The target, an MmcQ-like protein, had the sequence: MPDAEDVRRIALSLPDTTEKVAWSMPTFRVAGKMFATLPEDETSIAVRCPKEERDELALAEPEKFWIAGHEAQFAWVRVRLAALEDEGELRDILADSWRQAAPPRLLEAHPRLGLPPEEARSGRSPRP

The starting binder, a nanobody (VHH), had the sequence: EVQLVESGGGLVQPGGSLRLSCAASGSTISDYSTAWYRQAPGKGRELVAGILDEDFILYADSVKGRFTISRDNAKNTLYLQMNSLRPEDTAVYYCAFQPNDPDTPDDLDYWGQGTLVTVSS

Co-folded model of the target and the binder:
């Protein structure tokens, strides 16, 4: 079951990723653009997720994904760490978000990073 | 040099509304993570609401549904709309700007002078 230290370690392993604390909350940024946060209670993260996919995830797995009401107008989803199966699921979620924020040069350098394996894909992204 | 000037505080009855403004000069507001903090007498400062990276918004649980943070990039101004005010919202309210640039120190913050909000019958 992943925890806050796993979030930090995995996020910082992604290319060109730094941590910057904003208003007492760690944020993870690729080339300065935010793709994940670790709220102070350390039980969840917020990651980028297209609105349609986010809505489907929150409906299908509400114990794992939810939408903060004030963020409904933006493409973010909240993820409950205790509901994740393993670090691999956490890595897939973080890498998918990284890809949404990464500049073109990094996407060109890492063309498969943050994409699901084609043969393993059977549904929506991000996948646990 | 970044300078922040708050306005809009005052005395209001419970259930009332106020709109705080924080006018920024010497900076472009979209280059910053921006927030409102408040400090009640005898207490530490607490985050009220924040905007990180333009599209991520935070609210303290105590103000969710009553307060709305927003900003106008063309006017270089941060706002806090406070509705359904309660006596426990009485505090000095501060705006704060932190550079988004990852090369800046995490503790490089710019703060306004504060504006007093008093909610009393």
């Amino acid at each position: 079951m992943p925890d806050a230290e796993d979030v930090r370690r995995i996020a910082l392993s992604l290319p060109d990723t730094t941590e910057k604390v904003a208003w007492s909350m760690p944020t993870f940024r690729v080339a300065g653009k935010m793709f994940a946060t670790l709220p102070e209670d350390e039980t969840s993260i917020a990651v980028r997720c297209p609105k349609e996919e986010r809505d489907e995830l929150a409906l299908a797995e509400p114990e794992k994904f939810w939408i903060a009401g004030h963020e409904a107008q933006f493409a973010w989803v909240r993820v409950r760490l205790a509901a994740l199966e393993d670090e691999g699921e956490l890595r897939d979620i973080l890498a998918d978000s990284w890809r949404q924020a990464a500049p073109p040069r990094l996407l060109e350098a890492h063309p498969r990073l943050g994409l699901p394996p084609e043969e393993a894909r059977s549904g929506r992204s991000p996948r646990p | 040099e970044v300078q922040l000037v708050e306005s809009g505080g005052g005395l209001v009855q419970p259930g009332g509304s106020l709109r705080l403004s924080c006018a920024a000069s010497g900076s472009t507001i979209s280059d910053y993570s921006t927030a409102w903090y408040r400090q009640a007498p005898g207490k530490g400062r607490e985050l009220v609401a924040g905007i990180l990276d333009e599209d991520f918004i935070l609210y303290a649980d105590s103000v969710k549904g009553r307060f709305t943070i927003s900003r106008d990039n063309a006017k270089n101004t941060l706002y806090l709309q406070m509705n359904s005010l309660r006596p426990e919202d009485t505090a000095v309210y501060y705006c704060a700007f932190q550079p988004n640039d990852p090369d800046t120190p995490d503790d490089l913050d710019y703060w306004g002078q504060g504006t007093l909000v008093t909610v009393s019958s």

Residues are numbered sequentially along each chain, not by an antibody scheme. All structures and changes in binding were computed, and none was checked by experiment.

The site lay mostly on strands and loops of the target. Target W23, in a loop, was surrounded by binder S33, A35, Y37, L47, L52, A96 and Q98, drawn from the framework and all three CDRs. In CDR2, binder F56 rested on target M25, M34, T37, A46, E71 and W76, while binder D53 and D55 formed salt bridges with target R48. CDR3 reached target K20, V21 and G32. Each trial made substitutions in the template, meaning the best binder so far.

Trial 1 combined D55Y, N100W and D106Y, and predicted affinity fell sharply. In the template, D55 and D106 paired with target R48 and K20, respectively, while N100 only grazed target K20 and R29. Exchanging both acids for aromatic residues removed the charges behind those salt bridges, and all three substitutions added bulk. Either effect could have mattered, but the variant could not be placed reliably on the target, and it was discarded.

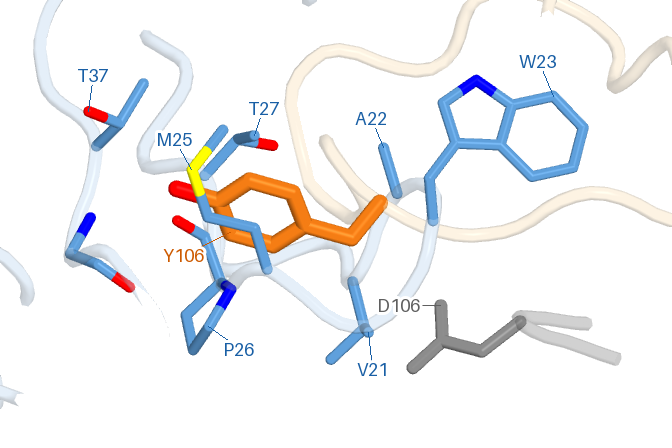
D106Y is overlaid on the template's pose near target V21, A22, W23 and M25, with the old side chain gray, the new one orange and target residues blue. Here and below, any dashes link polar atoms that lie close in one sampled model; the text follows the consensus of the predictions, so the two can differ.

Trial 2 made E54Q in CDR2 and left predicted affinity about the same. Glutamate and glutamine alike made only marginal contact with target F74, which suggested that the charge here contributed little. A backbone hydrogen bond from binder T104 to target K20 was lost without evident cost. The template was retained.

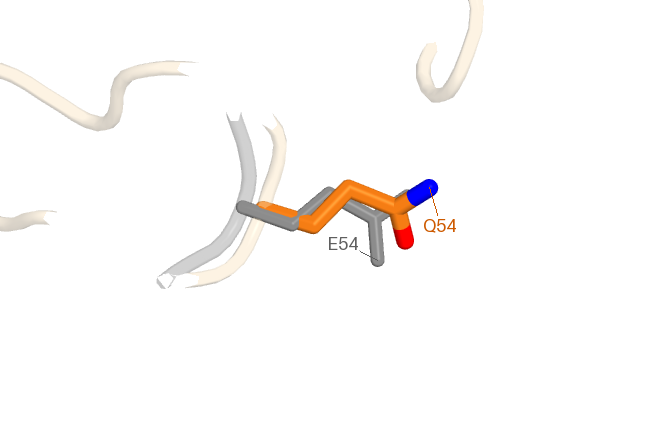
E54Q is shown with no target residue near enough to be drawn.

In trial 3, F56A and L58R produced a steep fall in predicted affinity. Alanine could hardly cover the broad target surface, including M34 and W76, on which the F56 ring had lain, and arginine put a charge where L58 had met the nonpolar side chain of target M25. Lost hydrophobic packing was a plausible cause, although no dependable model of the complex emerged. Neither substitution was kept.

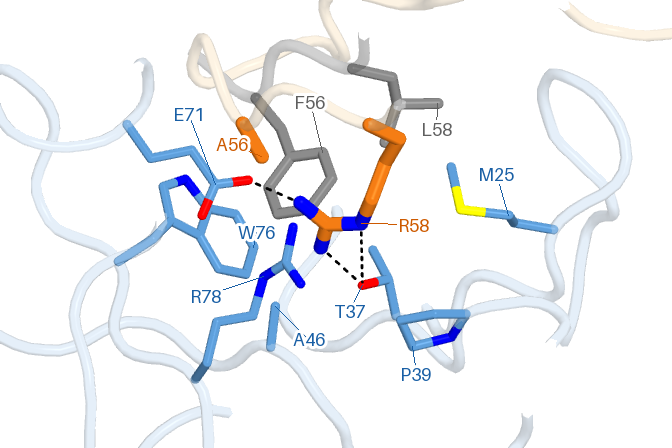
F56A and L58R are shown with target M25, T37, A46, E71 and W76.

Trial 4 introduced S33R, L52I and L58I, and predicted affinity fell far below that of the template. The small S33 had sat against target W23, L52 against target A22, W23 and M34, and L58 against target M25. Arginine may have crowded the tryptophan, or isoleucine, which branches closer to the backbone than leucine, may have fitted poorly. With no trustworthy pose, these possibilities remained unresolved, and the template stood.

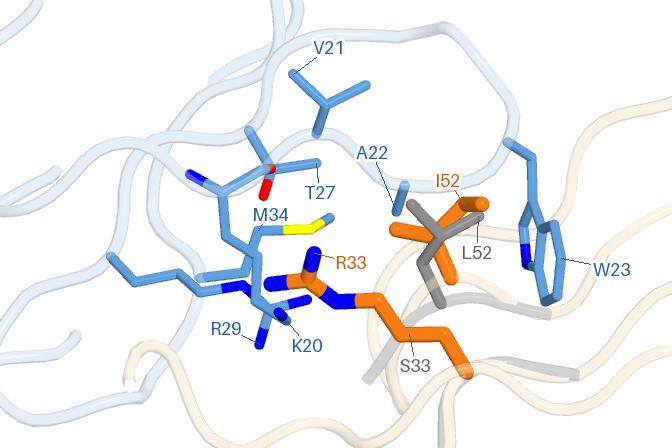
L52I and S33R are overlaid on the template's pose beside target A22, W23, R29 and M34.

With L58D and D106F in trial 5, predicted affinity again fell sharply. The first substitution placed an acid where leucine had touched target M25, and the second removed the acid that had paired with target K20. Both appeared to mismatch the local chemistry, but the variant's binding mode was uncertain and neither could be blamed alone. It was set aside.

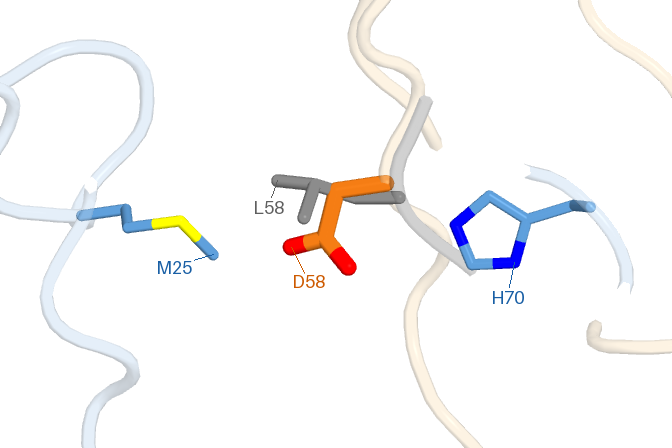
L58D is shown with target M25 and H70.

Trial 6 tested P102A in CDR3, and predicted affinity held roughly steady. Proline had lain against target G32, whereas alanine touched target T18. Binder Q98 gained a hydrogen bond to the backbone of target W23, and binder N100 gained one to target R29. The loop seemed able to rearrange without its rigid proline, but the added bonds brought no net benefit and the template did not change.

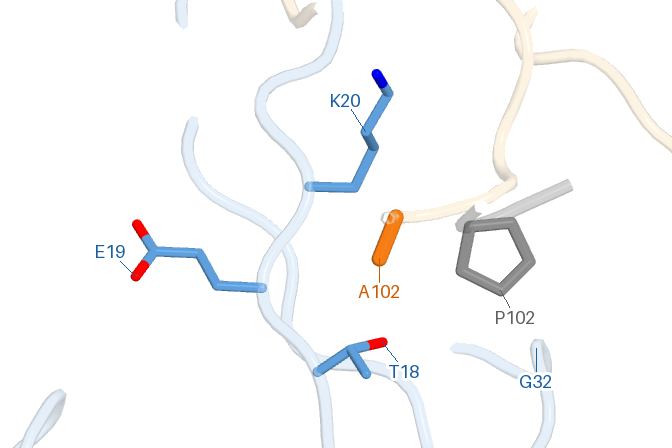
P102A is shown with target T18, E19, K20 and G32.

Trial 7 joined I51F to E54Q and P102A, and predicted affinity rose. I51 had scarcely reached target W23, but F51 formed a backbone hydrogen bond to it, as did binder T34. Q54 and A102 sat at the fringe of the interface. Binder L52 and Q98 gained packing on target T27 and A22, respectively, while binder D53 lost its bonds to target M34 and R48, and binder F56 left target M25.

Since E54Q and P102A had each been neutral alone, the gain arose either from I51F, which was not tested separately, or from the combination. The new hydrogen bonds used the binder's backbone, so any effect of the ring was probably indirect, perhaps a better seating around target W23. This variant became the template.

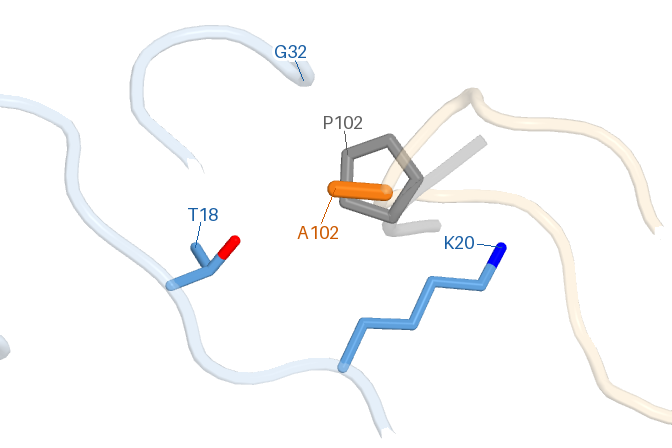
P102A is shown beside target T18, K20 and G32.

The single substitution D55R in trial 8 caused a large fall in predicted affinity. D55 had formed a salt bridge with target R48, leaned on target F74 and made a backbone hydrogen bond to target W76. No reliable pose was obtained, but reversing the charge would have set one arginine against another, making repulsion a likely explanation. The aspartate was retained.

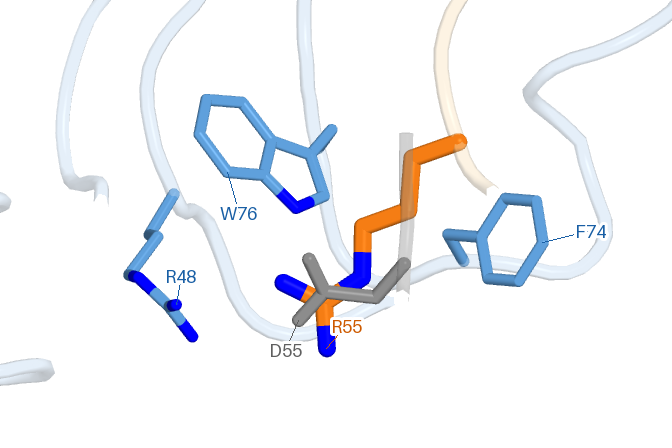
D55R is shown with target R48, F74 and W76.

Trial 9 comprised L58H, F97L and N100S, and predicted affinity fell. H58 kept the contact with target M25 and added one with target W23. However, L97 lost the slight contact of F97 with that tryptophan, and S100 lacked the backbone hydrogen bond that N100 had made to target R29. Binder S33 and T34 also lost interactions with target W23, and binder Y37 exchanged packing on it for a hydrogen bond. A looser enclosure of the tryptophan may have explained the result, and the variant was dropped.

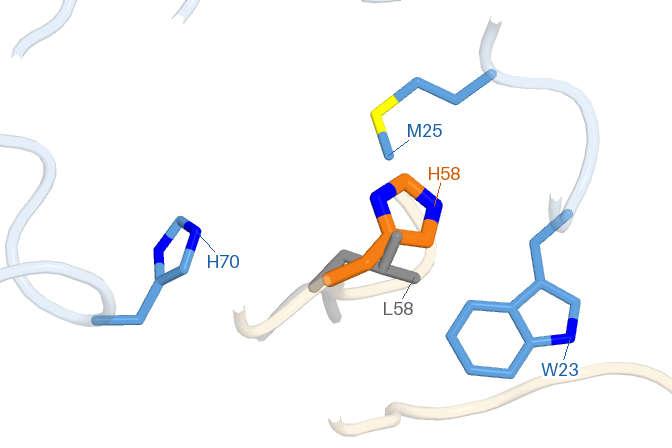
L58H is shown with target W23, M25 and H70.

In trial 10, L58I and D106E together raised predicted affinity. Their own contacts did not explain this: I58 touched target M25 more lightly than leucine had, and neither acid at position 106 held a steady contact in these models. The benefit may have arisen elsewhere, since binder S33 and L52 gained hydrogen bonds to target R29, and binder D53 recovered its bond to the backbone of target M34, although CDR3 gave up contacts with target K20 and A22. Both substitutions entered the template, which also suggested that L58I alone had not caused the fall in trial 4.

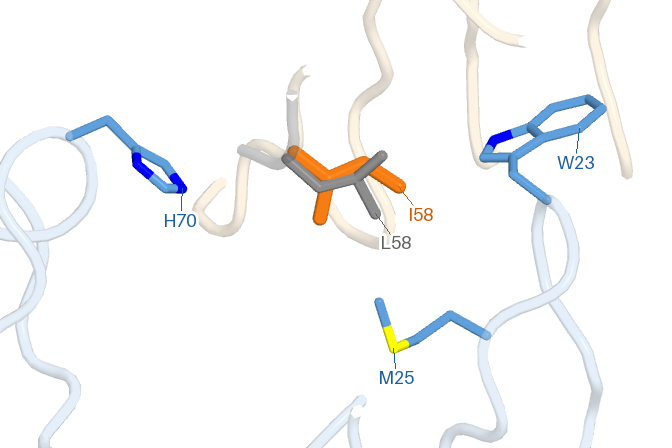
L58I is shown with target W23, M25 and H70.

Trial 11, D107N, made no appreciable difference to predicted affinity. Neither aspartate nor asparagine engaged the target consistently, so the charge removed apparently had no partner there. Binder I57 ceased to pack against target H70, and the substitution was not adopted.

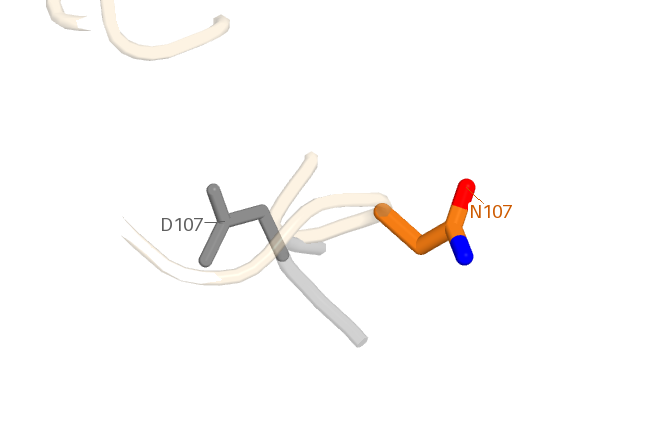
D107N is shown with the template overlaid on the variant's pose and no target residue close enough to appear.

Trial 12 paired F51I with Q98E, and predicted affinity fell steeply. Restoring isoleucine coincided with loss of the backbone hydrogen bonds from binder positions 51 and 34 to target W23, the same bonds gained in trial 7. Q98 had packed against target K20 and W23, whereas E98 only brushed the tryptophan, perhaps because a charge is costly to bury. A new salt bridge from binder D53 to target R29 did not compensate. The two substitutions could not be separated, and both were rejected.

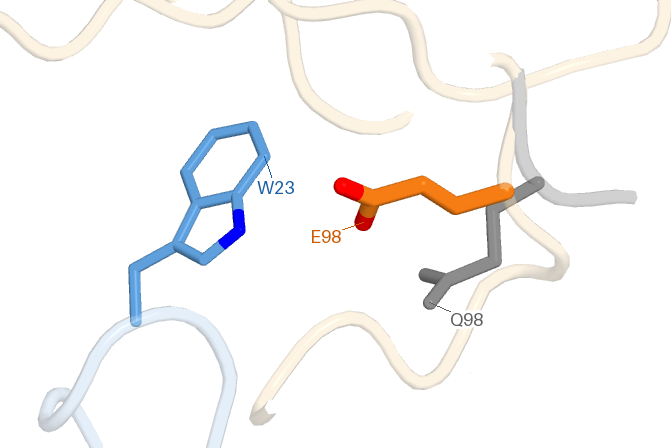
Q98E is shown beside target W23, with the template overlaid on the variant's pose.

When trial 13 introduced D109I in CDR3, predicted affinity rose. Aspartate had only skimmed target W23, but isoleucine packed against it, plausibly because a nonpolar side chain suited the indole ring better than a carboxylate did. Binder Q98 and D101 also gained hydrogen bonds to target V21 and K20, respectively. Binder L52 lost its hydrogen bond to target R29, and an intermittent salt bridge from binder D53 to target R48 was absent. D109I was carried forward.

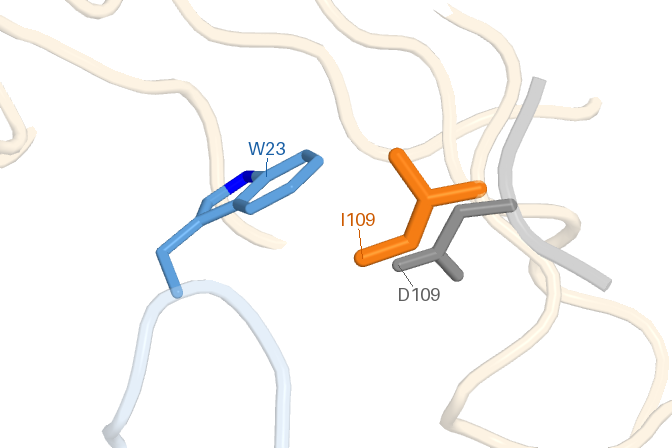
D109I is shown with target W23.

Trial 14 made F56I, which lowered predicted affinity. Isoleucine still touched target M34, E71 and W76 but no longer reached target T37 and A46. Hydrophobic character alone therefore seemed insufficient, and the position probably needed the length and flat face of a ring. The template kept F56.

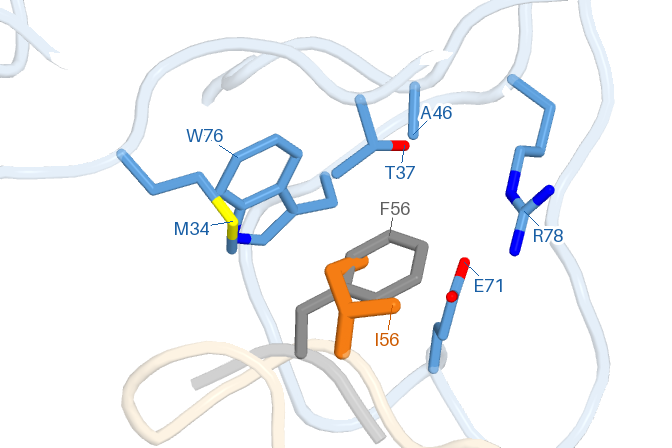
F56I is shown among target M34, T37, A46, E71 and W76.

After F56Y, I57T and A96L in trial 15, predicted affinity was essentially unchanged. Tyrosine preserved the packing of phenylalanine and added hydrogen bonds to target E71 and R78. T57 kept the backbone hydrogen bond to target H70 and the contact with target F74, but no longer packed on the histidine. L96, like alanine, touched target W23. Gains and losses may have cancelled, or the new bonds may merely have replaced bonds to water. The template stayed as it was.

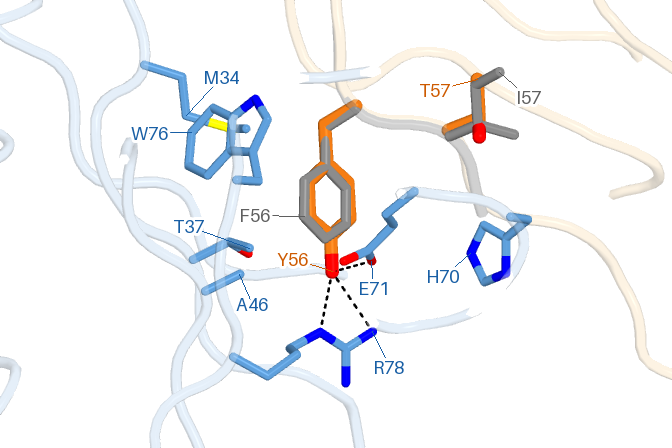
F56Y and I57T are shown with target M34, H70, E71, W76 and R78.

The best design was that of trial 13, which carried I51F, E54Q, L58I, P102A, D106E and D109I. Its predicted affinity was far above that of the starting nanobody, and its interface was modelled with confidence.

Its sequence was: EVQLVESGGGLVQPGGSLRLSCAASGSTISDYSTAWYRQAPGKGRELVAGFLDQDFIIYADSVKGRFTISRDNAKNTLYLQMNSLRPEDTAVYYCAFQPNDADTPEDLIYWGQGTLVTVSS

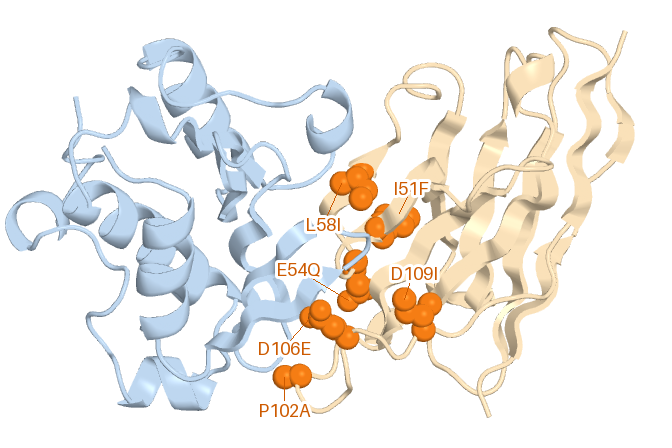
The whole final complex is shown with the target pale blue, the binder pale orange and the side chains that differ from the start as orange spheres.

Overall, the predictions favored a binder that closely enclosed target W23. Small residues at binder positions 33 and 35, together with Y37, L47, L52, A96, a neutral Q98 and a hydrophobic I109, lined this enclosure, and the backbones of T34 and F51 supplied hydrogen bonds. In CDR2, they favored an aromatic ring at position 56, either phenylalanine or tyrosine, to span target M34, T37, A46 and W76, an acid at 55 opposite target R48, and an aliphatic residue at 58 beside target M25. An acid was retained at binder position 106, which met target K20 and V21 in the final model, whereas binder positions 54, 102 and 107 tolerated the mild changes tried.

The clearest things to avoid were a positive charge at binder position 55 and loss of the ring at 56. Combined substitutions argued less firmly against charges at binder positions 33, 58 and 98 and aromatic residues at 106. Extra hydrogen bonds did not by themselves ensure a rise in predicted affinity.